Interviewer: A tryptophan on a helix stands out in this site on the bacterial FAD assembly factor SdhE, and our binder is a nanobody.

The target sequence is: MDNDQDLDVIRKRLIYRAWHRGTREMDMLIGNFAKSYVPHFNTNELSEFENILNIPDQDLYDWYSGRKQIPENQSGHVMKKFLKHRFSA

The starting nanobody is: QVQLVESGGGLVQAGGSLRLSCAASGYTSSIEVLGWFRQAPGKEREGVAAMRTRDGVALYADSVKGRFTISRDKGKNTVYLQMDSLKPEDTATYYCAADTGALIGSWFDHWGQGTQVTVSS

The two are predicted to dock like this:
Amino acid sequence: MDNDQDLDVIRKRLIYRAWHRGTREMDMLIGNFAKSYVPHFNTNELSEFENILNIPDQDLYDWYSGRKQIPENQSGHVMKKFLKHRFSA
Amino acid sequence: QVQLVESGGGLVQAGGSLRLSCAASGYTSSIEVLGWFRQAPGKEREGVAAMRTRDGVALYADSVKGRFTISRDKGKNTVYLQMDSLKPEDTATYYCAADTGALIGSWFDHWGQGTQVTVSS
């Protein structure tokens, strides 16, 4: 892994993407999650989070609400943490 | 610094309505999110509603969706919580909160003093 400055750049970029991802309730929730957790993510967690940002809101909502079962290939550590995340301070 | 002052709490019968107000002052241009939290005795503080200031997108707790509405006064830093179809379980101290982005790892970094809402059956 390169240096801490490179990771901080990636962290800031992903927080910005999450916060500006869209205009729906799920986008606001994932932005809140990013502000809380991304500053502490390692390289693997950052890679997983970047993939999560590309998932359509409907899929995220269906998994978050329990309406549909999450596919195994989406069931990583960061996704599990996000699905338990609730609007919090 | 940002100061938040809530008002509008009170006693109301089940099925009734209340409207809470939160006036923000100070460095209000730094506020990215305005929101409402509540805490009942013996329970953890929980989020109720929040609004992103740049575009007005709102987020609600499942327990209040369809009954509560967060809104904002255009041109002022006043946020409202319209609470309809109130239930006894909505009884709590309600807090206004703001996020300016200054705290890492925390969503809301400024808080009001709270206003009591009591819903009788």
């Amino acid at each position: 892994m390169d240096n801490d400055q490179d990771l901080d750049v990636i962290r800031k970029r992903l927080i910005y993407r999450a916060w500006h991802r869209g205009t729906r309730e799920m986008d606001m929730l994932i932005g809140n999650f990013a502000k809380s957790y991304v500053p502490h993510f390692n390289t693997n967690e950052l890679s997983e989070f970047e993939n999560i940002l590309n998932i359509p809101d409907q899929d995220l909502y269906d998994w978050y609400s329990g309406r549909k079962q999450i596919p195994e290939n989406q069931s990583g550590h960061v996704m599990k943490k996000f699905l338990k995340h609730r609007f919090s301070a | 610094q940002v100061q938040l002052v809530e008002s509008g709490g009170g006693l109301v019968q089940a099925g009734g309505s209340l409207r809470l107000s939160c006036a923000a002052s100070g460095y209000t241009s730094s506020i990215e999110v305005l929101g409402w939290f509540r805490q009942a005795p013996g329970k953890e503080r929980e989020g109720v509603a929040a609004m992103r200031t740049r575009d007005g997108v709102a987020l609600y707790a499942d327990s209040v969706k369809g009954r509560f509405t967060i809104s904002r006064d255009k041109g002022k830093n006043t946020v409202y919580l319209q609470m309809d179809s109130l239930k006894p379980e909505d009884t709590a101290t309600y807090y206004c909160a703001a996020d300016t982005g200054a705290l890492i790892g925390s969503w809301f970094d400024h808080w009001g003093q709270g206003t009591q809402v009591t819903v009788s059956s």

How should I read the results?

Designer: Every structure here, and every gain, loss or tie, is a computed estimate rather than a measurement. Numbering runs sequentially along each chain, not by an antibody scheme, and that tryptophan is W19. Each step is compared with the incumbent, the best design so far.

Interviewer: What does R52->P do in the binder's CDR2?

Designer: Predicted affinity falls. The arginine hydrogen-bonds to the target backbone at W19 and G22 and lies against W19 and M28. The variant has no reliable pose, but proline cannot donate such bonds, which is a likely cause.

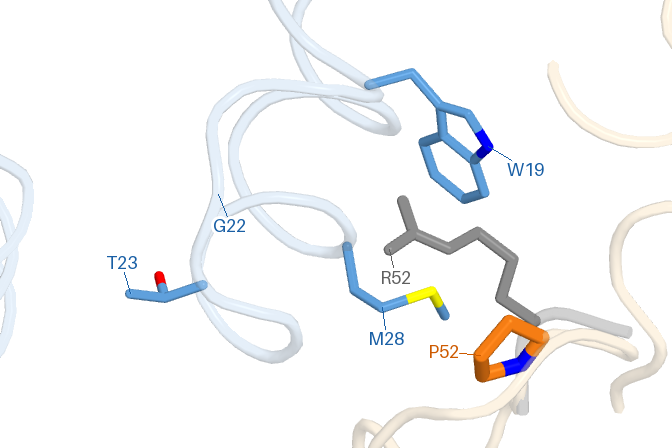
R52->P, with the old side chain gray, the new one orange, and target W19, G22, T23 and M28 blue. Throughout, dashed lines are the polar contacts of just the one model drawn; the text follows the consensus of the predictions, so the two can differ.

Interviewer: And R52->G?

Designer: It is predicted to destabilize the complex. Its placement is uncertain, but glycine presumably gives up both the arginine's bonding and its packing.

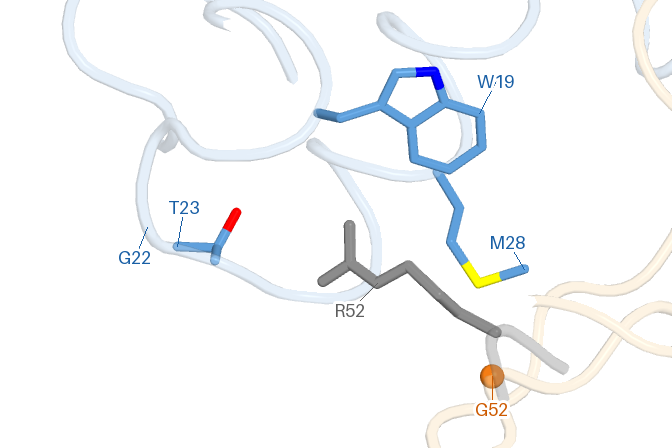
R52->G beside target W19, G22, T23 and M28.

Interviewer: What about A58->K, also in CDR2?

Designer: That swap is predicted to be harmless but no help, so the incumbent stays. Alanine only grazes target E25 and M28, and lysine only grazes E25, forming no salt bridge despite the opposite charge.

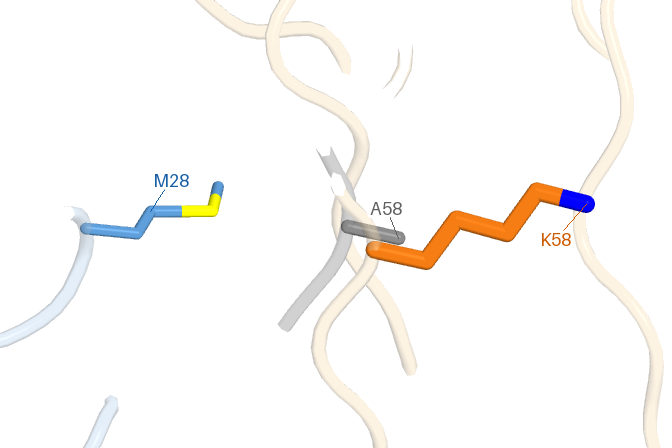
A58->K near target M28.

Interviewer: Suppose V57->Y in CDR2 comes with D99->K and F108->L in CDR3?

Designer: The result is expected to be a weaker binder. In the incumbent, V57 rests on target T23, R24 and M28, D99 pairs with target K35, and F108 meets target F87 and A89. Lysine may repel K35, but with no dependable pose and simultaneous swaps, none can be singled out.

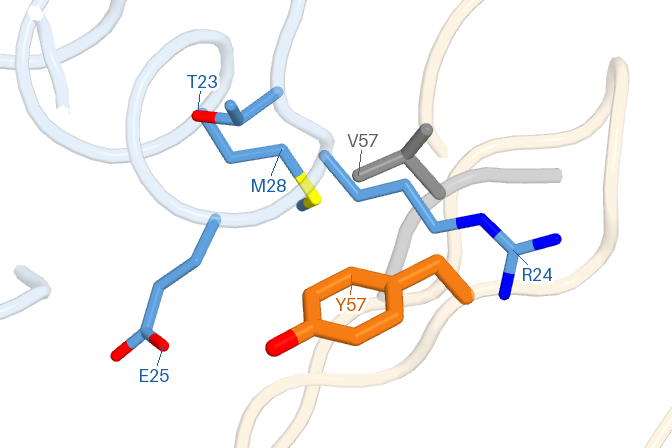
V57->Y among target T23, R24, E25 and M28.

Interviewer: How about D55->Y in CDR2, with S106->M and F108->Y in CDR3?

Designer: Together they are predicted to diminish binding. D55 skims target T23, S106 skims target S36 and A89, and F108 sits against target F87 and A89. Each replacement is larger, so crowding is possible, though the new contacts are unresolved.

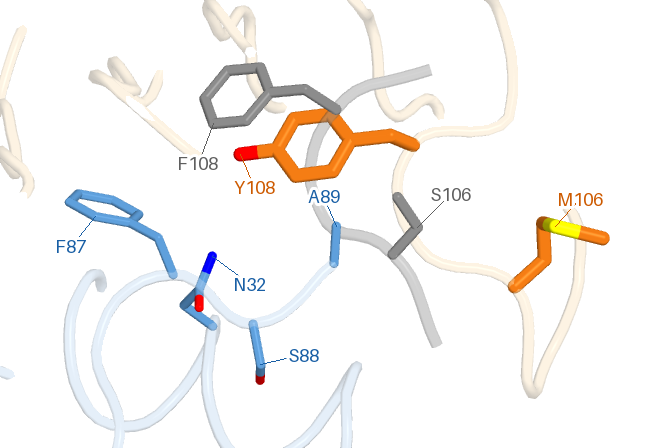
F108->Y and S106->M with target N32, F87, S88 and A89.

Interviewer: And V33->E, M51->L and G105->N, one in each CDR?

Designer: Predicted affinity falls sharply. V33 lies against target W19, while M51 brushes target M28 and G105 brushes target K35 and S36. Burying a charge against the tryptophan could be costly, but that swap is not isolated and no clear pose emerges.

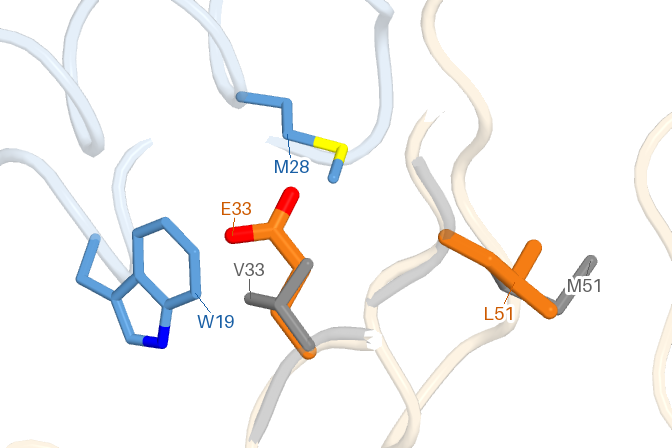
V33->E and M51->L laid onto the earlier design's pose, by target W19 and M28.

Interviewer: What happens with R54->D in CDR2?

Designer: It is predicted to be harmful. R54 hydrogen-bonds to the backbone of target W19. The variant cannot be placed with confidence, but a short carboxylate seems a poor substitute for a long donor.

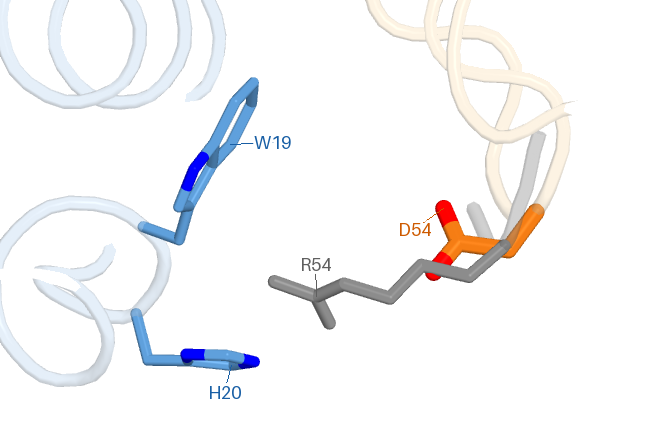
R54->D next to target W19 and H20.

Interviewer: And R54->Y?

Designer: This too is expected to be a weaker binder. Its pose is unsettled. Tyrosine can donate a hydrogen bond, but its rigid ring may not bring the hydroxyl to the target backbone.

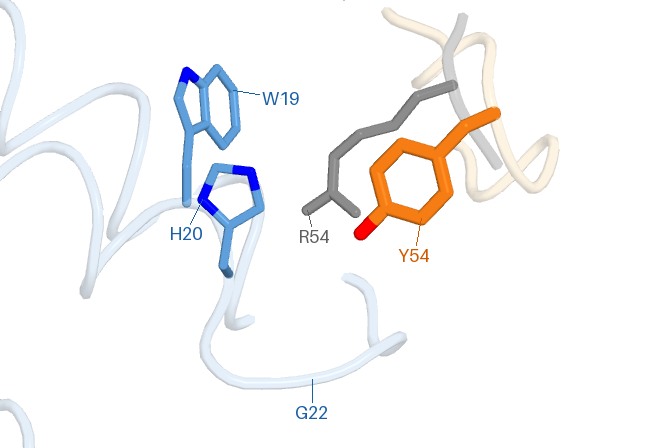
R54->Y with target W19, H20 and G22.

Interviewer: What does R52->K do?

Designer: It is predicted to diminish binding. There is no trustworthy pose, but lysine keeps the charge, so charge alone seems insufficient. Arginine's broad guanidinium group is probably what spans the target backbone at W19 and G22.

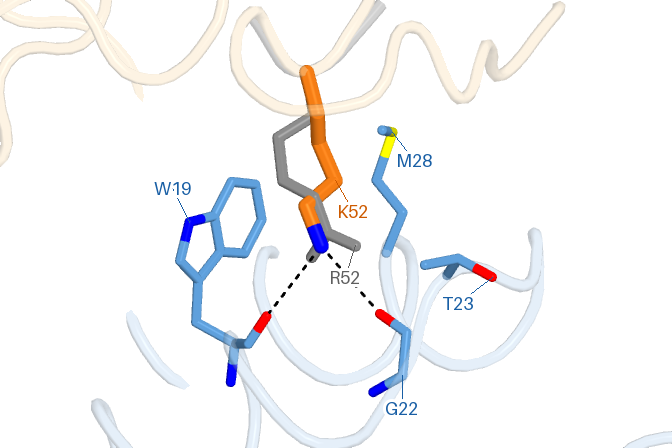
R52->K beside target W19, G22, T23 and M28.

Interviewer: Over in CDR3, what about W107->L?

Designer: Predicted affinity holds about level, and the starting design remains the incumbent. The tryptophan spreads over target W19, M28, N32, F87 and A89. Leucine meets just K35 and A89, while binder I104 picks up target K12. The big ring appears more dispensable than its footprint suggests.

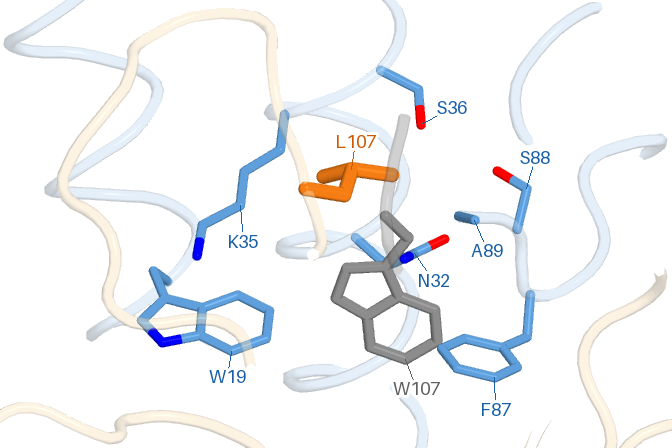
W107->L among target W19, N32, K35, F87 and A89.

Interviewer: And I104->Y in the same loop?

Designer: It is predicted to stabilize the complex, and becomes the incumbent. Isoleucine touches target P39. Tyrosine keeps that contact, extends to K12 and I15, and hydrogen-bonds to D8. Its longer reach and polar tip apparently outweigh losses elsewhere: binder E32's salt bridge to target K35, and binder V57's contact with target M28.

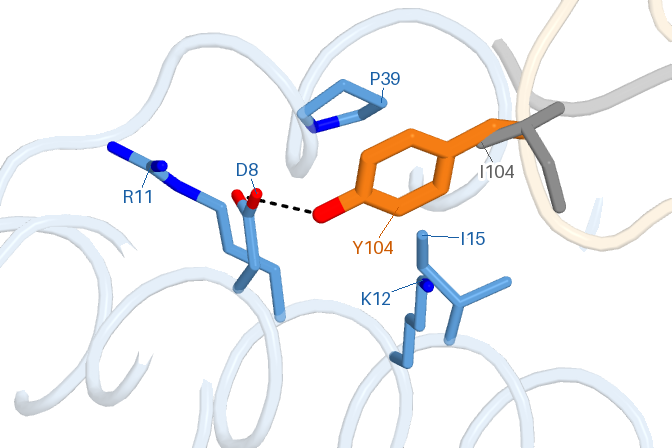
I104->Y, with the old binder laid onto the new pose, near target D8, K12, I15 and P39.

Interviewer: What comes of L59->I in CDR2, plus S106->K and W107->N in CDR3?

Designer: The set is predicted to boost binding and is carried forward. I59 keeps leucine's contacts with target E25, M28, L29 and F87. K106 just brushes target K35, where serine has no lasting contact. N107 gives up the tryptophan's packing on target W19, M28 and F87, stays against N32, K35 and A89, and hydrogen-bonds to S36 and to N32's side chain and backbone. Binder E32 loses a hydrogen bond to target W19. A small amide plausibly suits this polar stretch of helix, but the credit belongs to the whole set.

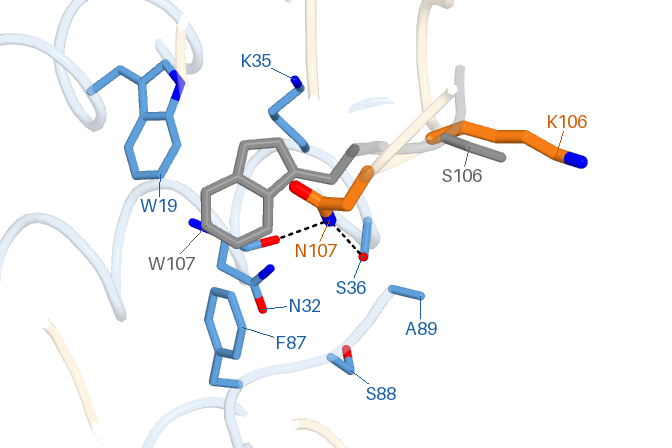
W107->N and S106->K with target N32, K35, S36 and A89.

Interviewer: On that incumbent, what does R54->T do?

Designer: Predicted affinity falls. The arginine here bonds to target W19's backbone and leans on H20, whereas threonine holds no steady contact. Binder F108 also loses target A89. As with aspartate and tyrosine, the missing feature seems to be a long, flexible donor.

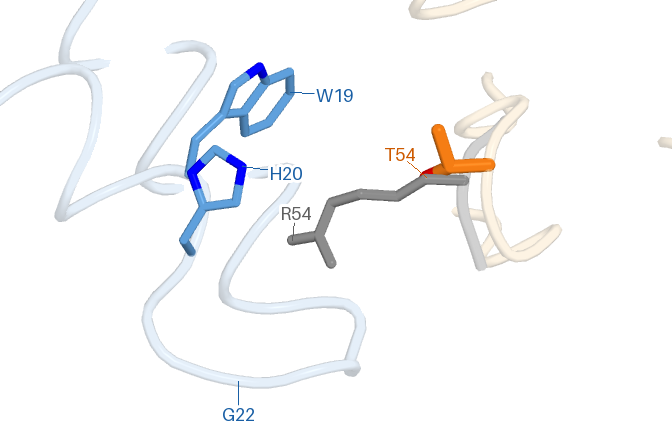
R54->T near target W19, H20 and G22.

Interviewer: And R52->L?

Designer: That is predicted to destabilize the complex severely. Leucine still rests on target M28, but the backbone bonds to W19 and G22 vanish, as does binder K65's salt bridge with target E25. Hydrophobic packing alone apparently cannot replace the guanidinium.

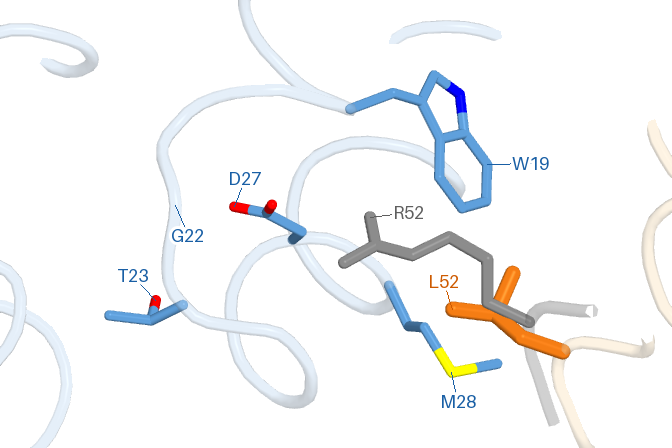
R52->L beside target W19, G22, T23, D27 and M28.

Interviewer: What about F108->V in CDR3?

Designer: Predicted affinity rises, giving a new incumbent. Valine keeps target A89 but lets go of F87, as does binder A50. Meanwhile binder E32 regains its salt bridge with target K35, binder D62 forms one with target R86, and binder N107 bonds to target S88's backbone. The smaller side chain may let the surrounding interface settle more favorably.

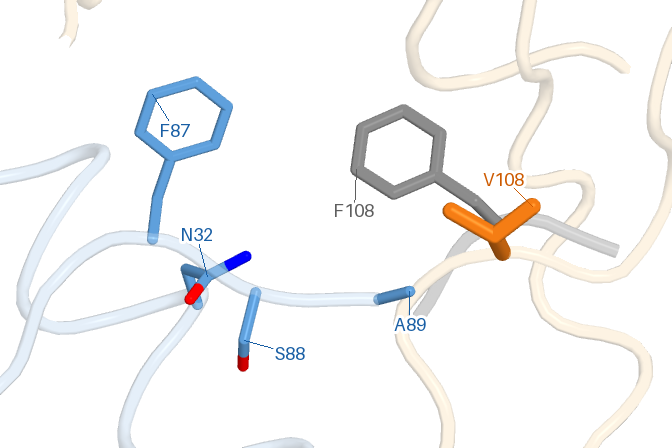
F108->V with target N32, F87, S88 and A89.

Interviewer: How do D55->E and A58->V in CDR2 fare with G105->D in CDR3?

Designer: That design is expected to be a much weaker binder. The original residues only skirt the target: D55 at G22 and T23, A58 at E25 and M28, and G105 at K35, S36 and P39. Such light contacts do not explain the drop, and the variant has no reliable pose.

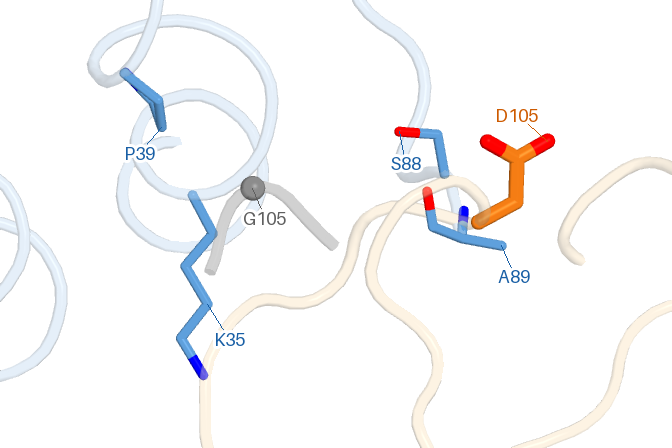
G105->D laid onto the earlier design's pose, near target K35, P39, S88 and A89.

Interviewer: And V57->T in CDR2?

Designer: It is predicted to be harmful, so valine stays. Threonine keeps target R24 and M28 but loses T23. Binder A50 regains target F87, yet binder E32's salt bridge to target K35 goes, along with binder Y60's backbone bond to target E25. Since the side chains are similar in shape, this spot probably prefers a methyl to a hydroxyl.

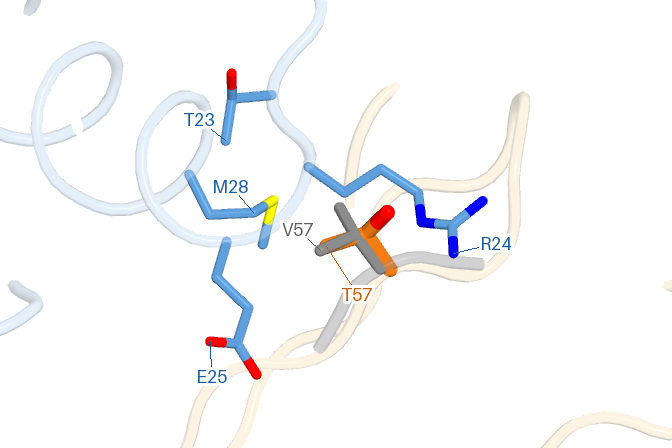
V57->T among target T23, R24, E25 and M28.

Interviewer: Which design comes out best overall?

Designer: The one carrying L59->I, I104->Y, S106->K, W107->N and F108->V. It is expected to be a far stronger binder than the start, and its interface is confidently predicted.

Its sequence is: QVQLVESGGGLVQAGGSLRLSCAASGYTSSIEVLGWFRQAPGKEREGVAAMRTRDGVAIYADSVKGRFTISRDKGKNTVYLQMDSLKPEDTATYYCAADTGALYGKNVDHWGQGTQVTVSS

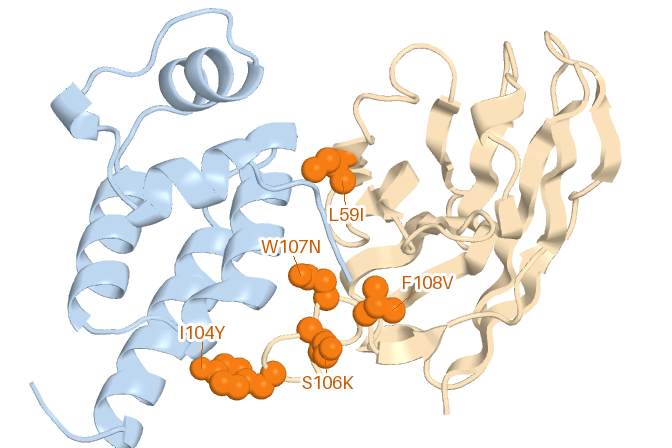
The whole final complex, target pale blue and binder pale orange, with side chains that differ from the start as orange spheres.

Interviewer: So what does this target want from a binder?

Designer: The predictions favor arginines at binder positions 52 and 54, bonding to the target backbone around W19. They favor nonpolar packing beside these, with V57 on target T23, R24 and M28, and isoleucine or leucine at 59 on target M28, L29 and F87. Binder V33 covers target W19, and framework F37 and W111 meet the target's tail. Modelled salt bridges join binder E32 and D99 to target K35, binder D62 to target R86, and binder K65 to target E25, though no step tests these alone.

In CDR3, the predictions favor tyrosine at 104, reaching target K12 and P39, although its bond to D8 does not persist in the final model. They also favor a compact valine at 108 and, as part of a set, asparagine at 107 facing target N32 and S36. They argue against replacing either arginine, even with lysine at 52, and against a polar threonine at 57. Swaps at V33, D99 and G105 call for caution, though the evidence there comes only from combinations.